The target is a bacterial DUF86 domain-containing protein.

Target sequence: MLDQTLTTNKINDIRNYLDELLPLLKKESREIIDESLVLHTVERLFQLIVDSAIDLNTHIISQSHLAVPADYQSTFIVLGENKILPMEFALEIAPSVGLRNLIVHKYGNVDMKRMVDDIKNNIGDYLQYLKLVSATVINID

Starting nanobody sequence, numbered sequentially: QVQLQESGGGLVQPGGSLRLSCAASGSSISDYNVGWYRQPPGKQREWVATILPNGKIYYADSVKGRFAISRDNAKNTVYLQMNDLKPEDTAVYYCNAKDYGGSSWGQGTQVTVSS

A model of the two together, with the target as the first chain:
Amino acid sequence: MLDQTLTTNKINDIRNYLDELLPLLKKESREIIDESLVLHTVERLFQLIVDSAIDLNTHIISQSHLAVPADYQSTFIVLGENKILPMEFALEIAPSVGLRNLIVHKYGNVDMKRMVDDIKNNIGDYLQYLKLVSATVINID
Amino acid sequence: QVQLQESGGGLVQPGGSLRLSCAASGSSISDYNVGWYRQPPGKQREWVATILPNGKIYYADSVKGRFAISRDNAKNTVYLQMNDLKPEDTAVYYCNAKDYGGSSWGQGTQVTVSS
Repeated sequence: MLDQTLTTNKINDIRNYLDELLPLLKKESREIIDESLVLHTVERLFQLIVDSAIDLNTHIISQSHLAVPADYQSTFIVLGENKILPMEFALEIAPSVGLRNLIVHKYGNVDMKRMVDDIKNNIGDYLQYLKLVSATVINID
Repeated sequence: QVQLQESGGGLVQPGGSLRLSCAASGSSISDYNVGWYRQPPGKQREWVATILPNGKIYYADSVKGRFAISRDNAKNTVYLQMNDLKPEDTAVYYCNAKDYGGSSWGQGTQVTVSS
């Protein structure tokens, strides 16, 4: 049995972060990089979105009495295996955790334009994630 | 970015077997989610199987127990062993490599299962 208040609150958090991030991503990648407050905000909001999705995945997995996986990418995959997400979509979105790790740890010579471009290219999956998770979790009742 | 070339397709009778290869160049295949997809005649492309960098493997329900995906890192190649082939497995088979930077696709290899 899922705690619908906790799942609804986490879904709303992700939606609010997306509402803040998406307008910033309309800027050209060079413009984002050249303005350090915008860049830091973009990085932080993407990290919050991914981390909140992992937290939501973990909550769903635990409340469904499923084994919590060893790594964060696998939380999406477990949802796919249990038909909470379409398996093909779970496989599509899971690699974005690698981008979140790159942003947080920034080891070596990070290409900042590529990083921002990759954020832009991955963010649409999180809009679809919200749509799918909301349809499955909130509307079960 | 990684380049992919499929091979091993052909004509086979129902109940037969084929082994497809997806040879990669330009990057290590082990860094990607590598999947096989197929496009049956007149239909949309559909997912078949995926192997992750950590070695975990997933299959579409329609091929479970009949198909096996594998990876040989030394040859930078992913394989799809297809057993107990059926007419509905007839399609162009594509290899895909995916990371957070996007997807790379091969050009495809034709598999035809016909008596």

All structures and binding outcomes reported here came from computation, and none was measured.

The first design made the swaps N54→T/D99→T in the nanobody, and predicted affinity was essentially unchanged. N54, in CDR2, had only grazed the target's D71 and S74, and threonine made no steady contact. At CDR3 position 99, both side chains merely brushed target P95. Neither position contributed much in this pose, and the starting sequence remained the running best.

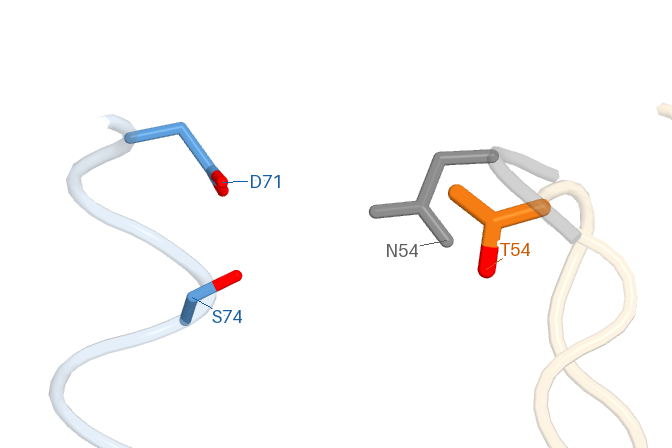
The N54→T swap beside target D71 and S74, with the old side chain in gray, the new one in orange and target residues in blue. Only one of the repeated predictions is pictured each time, with dashes for its possible hydrogen bonds; the text counts only contacts that most of the models share.

Y58→F/Y100→V also left predicted affinity about level and was not kept. In CDR2, F58 preserved the tyrosine's packing against target I77 and E81 but lost M87. In CDR3, V100 exchanged target G98 for P95 while retaining L99, D118 and a backbone hydrogen bond to N122. Both replacements could still offer nonpolar surface, which may explain the tolerance.

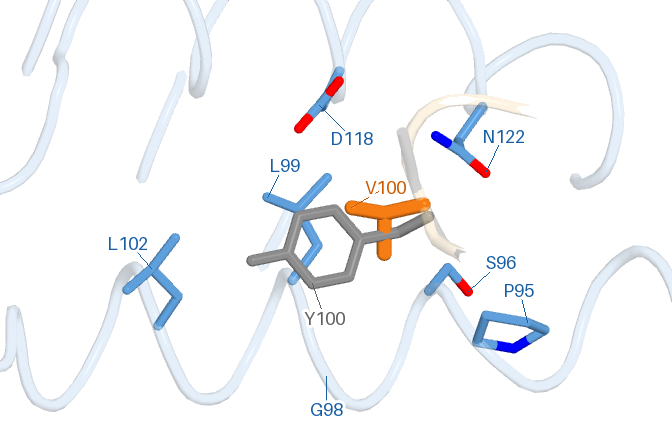
Y100→V with target P95, G98, L99, D118 and N122.

With K98→R/Y100→R, predicted affinity increased. K98, in CDR3, had packed against target E92 and P95 and formed a salt bridge with E92. Arginine instead hydrogen-bonded to the E92 backbone and made a salt bridge with D125, plausibly helped by its longer reach and additional donors. R100 kept the tyrosine's contacts except D118, and the nanobody's G101 gained a backbone hydrogen bond to target N121. The two swaps could not be credited separately, and both entered the running best.

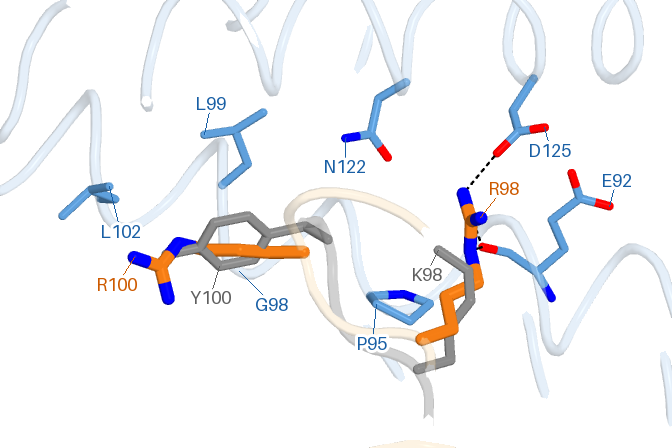
K98→R and Y100→R with target E92, P95, L99, N122 and D125.

D99→M/G101→H lowered predicted affinity and was discarded. Methionine, like the aspartate, hardly touched the target. H101 packed against target D118, but the glycine's bond to N121 disappeared, as did the bond from neighboring R100 to N122. A side chain at position 101 may have disturbed the backbone geometry that supported these bonds.

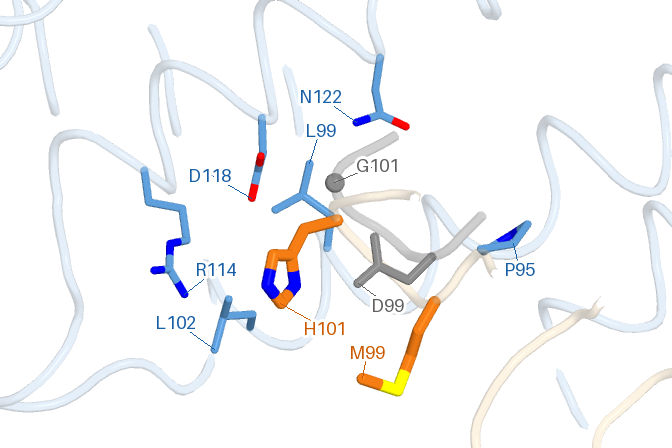
D99→M and G101→H with target P95, R114, D118 and N122.

Predicted affinity rose with D31→G/N54→T/R100→F. Position 31, in CDR1, had no steady contact before or after, and T54 only brushed target D71. F100 retained the arginine's contacts with target G98, L99 and N122 and added L102 and D118, suggesting that a nonpolar ring suited this leucine-lined patch. The pose also shifted: the nanobody's N33 and Y58 moved their hydrogen bonds to target Q73 and S74, respectively, and L52 packed against I77. No single swap could be credited, and all three were carried into the running best.

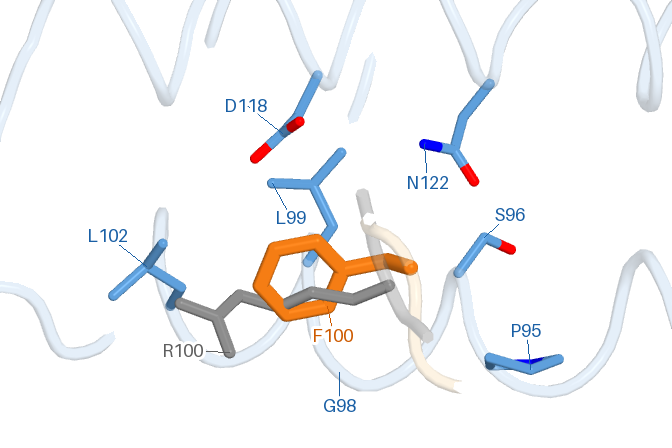
R100→F with target G98, L99, L102, D118 and N122.

The single CDR3 swap G102→S decreased predicted affinity. The glycine had made no steady contact, and serine only grazed target R114 and D118. The pose nevertheless moved, losing the newly formed contacts with Q73, S74 and I77, while the nanobody's W47 and Y58 regained earlier contacts with target E88 and E81. Glycine may have allowed a loop shape that serine disfavored, and it was retained.

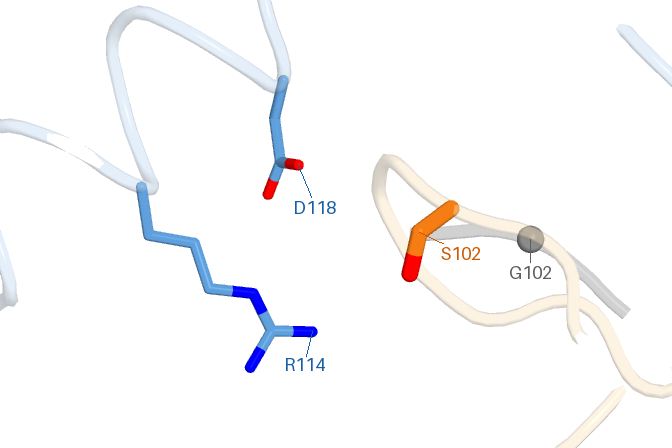
G102→S beside target R114 and D118.

For T54→N/R98→K, predicted affinity fell sharply. In the running best, R98 packed along target L91, E92 and P95 and hydrogen-bonded to the L91 backbone. Lysine restored a salt bridge with E92 but lost both interactions with L91, and the nanobody's L52 left target I77. N54 gained a hydrogen bond to D71, yet the pair was rejected. Positive charge alone was apparently not enough at position 98, although the swap at 54 may have shared in the loss.

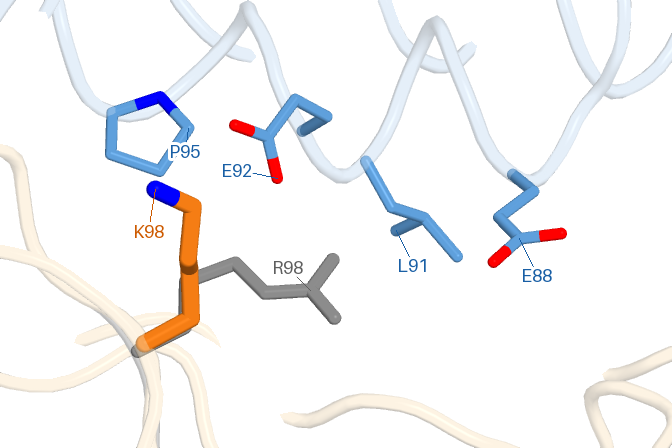
R98→K with target E88, L91, E92 and P95.

N33→H/T54→S/D99→Y likewise produced a large decrease in predicted affinity. H33, in CDR1, kept the hydrogen bond to target Q73, added one to the L91 backbone and packed against P95. S54 lost the light touch on D71, and Y99 only skimmed P95 and R114. As the pose shifted, the nanobody's R98 lost its own bond to L91, and L52 and Y58 let go of target I77 and S74, respectively. Histidine's gains may have come at the expense of these contacts, and the running best stood.

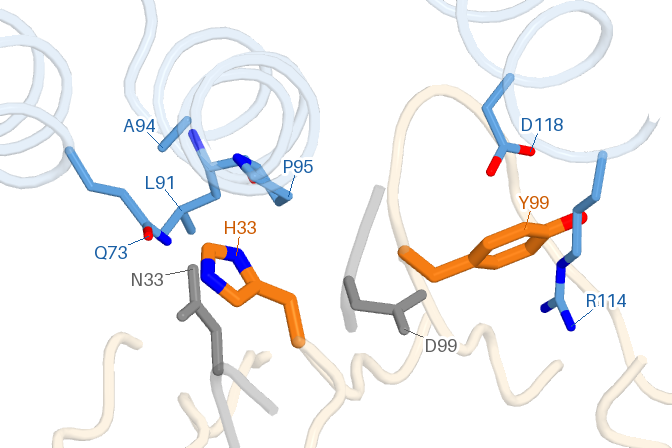
N33→H and D99→Y with target Q73, L91, P95 and R114.

Predicted affinity fell steeply with T54→N/R98→P, which was set aside. Neither new residue held a steady contact, so all of the arginine's packing along target L91, E92 and P95 was lost. Proline has no side-chain hydrogen-bond donor and restricts the backbone, either of which could have unsettled CDR3. The pose moved, again giving up contacts with target Q73, S74 and I77.

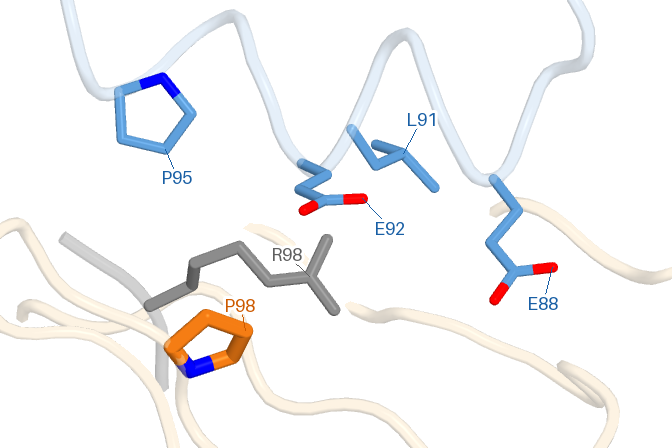
R98→P with target E88, L91, E92 and P95.

The design carrying L52→G/R98→F/D99→N showed a large fall in predicted affinity. Removing the CDR2 leucine eliminated its packing against target I77. In a shifted pose, F98 lay against target Q73, L91, A94 and P95, and N99 made a backbone hydrogen bond to Q73. The ring, however, neither touched E92 nor bonded to the L91 backbone. Its new packing apparently did not compensate for the combined losses, and none of the swaps was kept.

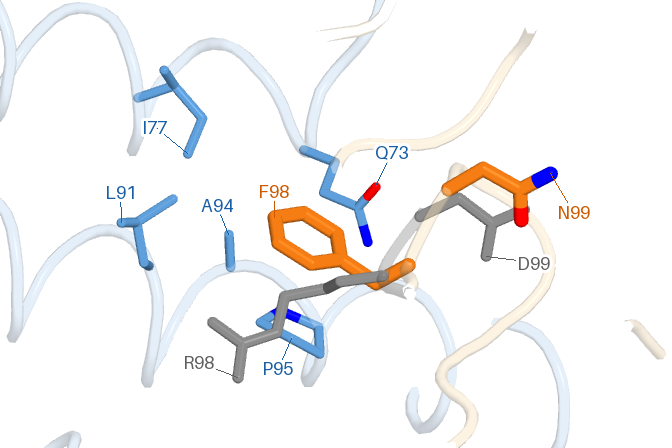
R98→F and D99→N with target Q73, I77, L91, A94 and P95, the old binder laid onto the new pose.

K56→S, alone in CDR2, increased predicted affinity and became the running best. The lysine had barely reached target D71 and S74, whereas serine hydrogen-bonded to D71, as did the neighboring T54. Two short hydroxyl side chains seemed to suit this exposed loop aspartate better than a long, flexible cation. In CDR3, D99 gained a salt bridge with target R114, and F100 exchanged target G98 and L102 for contacts that included F46. R98 lost its bond to the L91 backbone but kept its packing, so that bond was evidently dispensable.

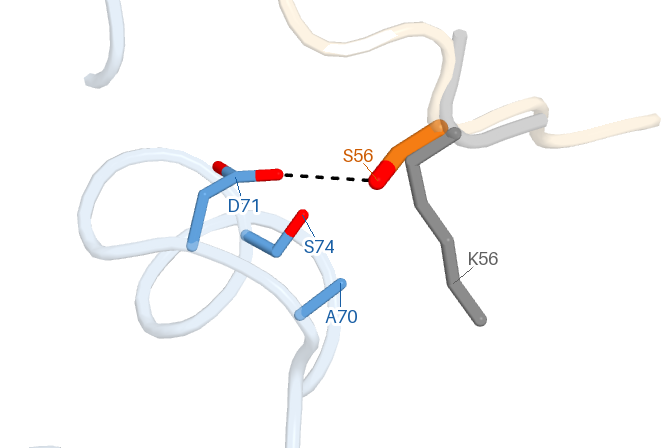
K56→S with target A70, D71 and S74.

With L52→F/F100→Y, predicted affinity decreased. F52 still packed against target I77 and added Q73. Y100 retained P95, S96, L99, D118 and the backbone bond to N122, but no longer packed against F46 or N122. The added hydroxyl may have fitted poorly near target F46, though the bulkier residue at 52 could also have been responsible. The running best was unchanged.

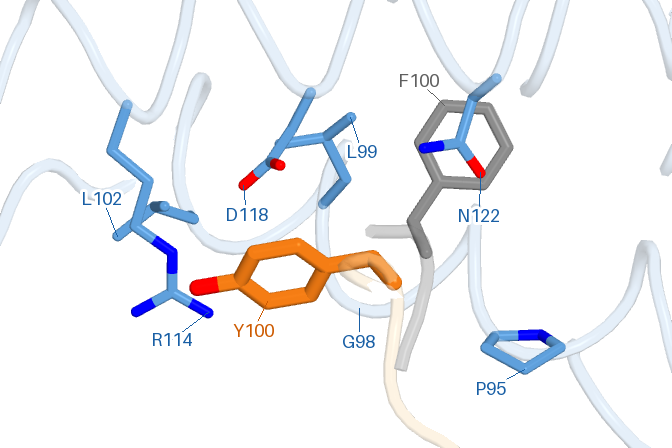
F100→Y with target P95, L99, D118 and N122.

P53→S/R98→N/F100→Q caused predicted affinity to fall markedly and was not adopted. S53, in CDR2, lost the proline's faint contact with target Q73. The short N98 reached only P95, and the polar Q100 touched only target G98, abandoning all of the ring's contacts. The interactions with target I77 through L52 and with R114 through D99 also vanished. Stripping so much packing from CDR3 probably accounted for much of the decline.

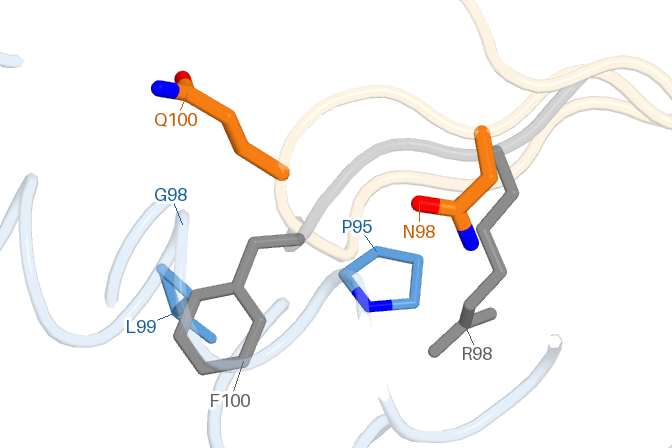
R98→N and F100→Q with target P95, G98 and L99, the old binder laid onto the new pose.

A large decrease in predicted affinity also followed Y58→N/R98→N. N58 still touched target I77 but lost the tyrosine's packing against E81 and its hydrogen bond to S74. N98 bonded to the L91 backbone without reproducing the arginine's packing. Since phenylalanine had been tolerated at 58 in an earlier design, the ring may have mattered more than the hydroxyl. Both larger residues stayed in the running best.

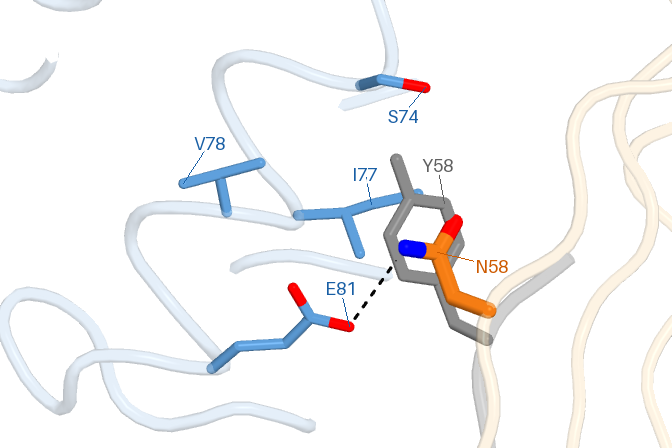
Y58→N with target S74, I77, V78 and E81.

F100→R/G101→F reduced predicted affinity substantially and was rejected. R100 touched only target G98 and L99 and lacked the backbone bond to N122. F101 packed against L99, L102 and D118, but the pose shifted and contacts with Q73, I77 and D71 were lost. Arginine at 100 had been part of an earlier gain when glycine followed it, so the bulk at 101 may have contributed. A ring one position along did not replace F100.

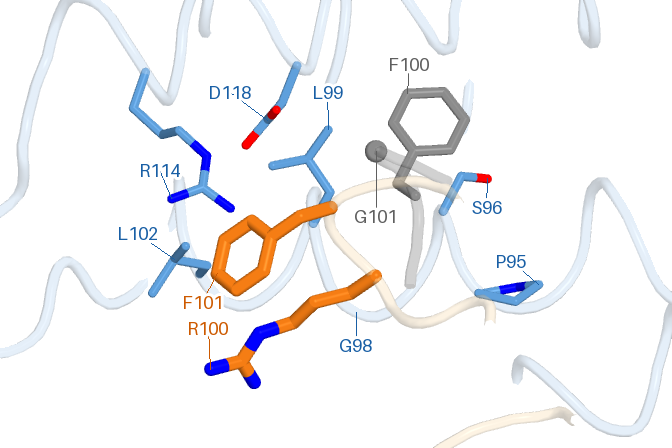
F100→R and G101→F with target P95, G98, L99, L102 and D118.

With F100→L/G101→D, predicted affinity again fell sharply. Leucine kept target S96, L99 and D118 but lost F46, P95 and N122, including the backbone bond. D101 formed a salt bridge with target R114 while the nanobody's D99 lost its own, and it sat close to the like-charged D118. Reduced packing and charge repulsion were both plausible causes, and the pair was discarded.

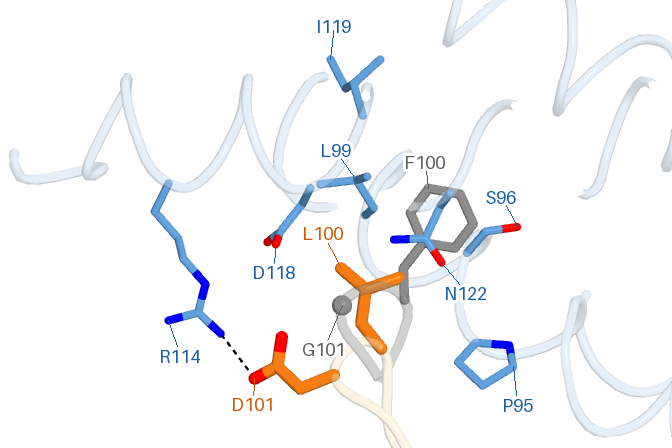
F100→L and G101→D with target P95, L99, R114, D118 and N122.

The best design overall was therefore the one completed by K56→S, carrying D31→G/N54→T/K56→S/K98→R/Y100→F relative to the start. Its predicted affinity was far higher than that of the starting nanobody, and its interface was modelled with confidence.

Final sequence: QVQLQESGGGLVQPGGSLRLSCAASGSSISGYNVGWYRQPPGKQREWVATILPTGSIYYADSVKGRFAISRDNAKNTVYLQMNDLKPEDTAVYYCNARDFGGSSWGQGTQVTVSS

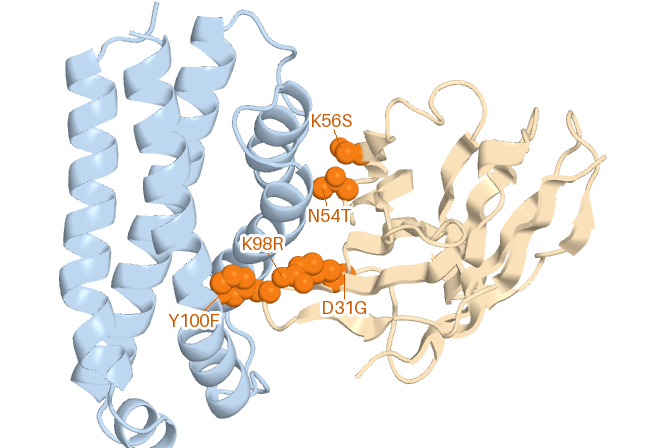
The whole final complex, with the target in pale blue, the nanobody in pale orange and side chains that differ from the start as orange spheres.

The predictions favored a nanobody that covered the target's helical surface with large side chains and met its D71 loop with small polar ones. In CDR3, they favored arginine at 98 along target L91, E92 and P95, aspartate at 99 opposite R114, and phenylalanine at 100 against F46, P95 and L99, with a backbone bond to N122. In CDR2, they favored hydroxyl groups at 54 and 56 for target D71, leucine at 52 against I77, and an aromatic ring at 58 over I77 and E81. The nanobody's N33 bonded to target Q73, while W47 and T50 covered L91, with W47 also reaching M87.

The predictions disfavored designs that replaced R98, exchanged F100 for a smaller or more polar residue, or added side chains at the nanobody's G101 or G102, including an acid near target D118. Only K56→S and G102→S were tested alone, so the other preferences remained inferences from combined swaps. New contacts repeatedly failed to raise predicted affinity when established packing was lost.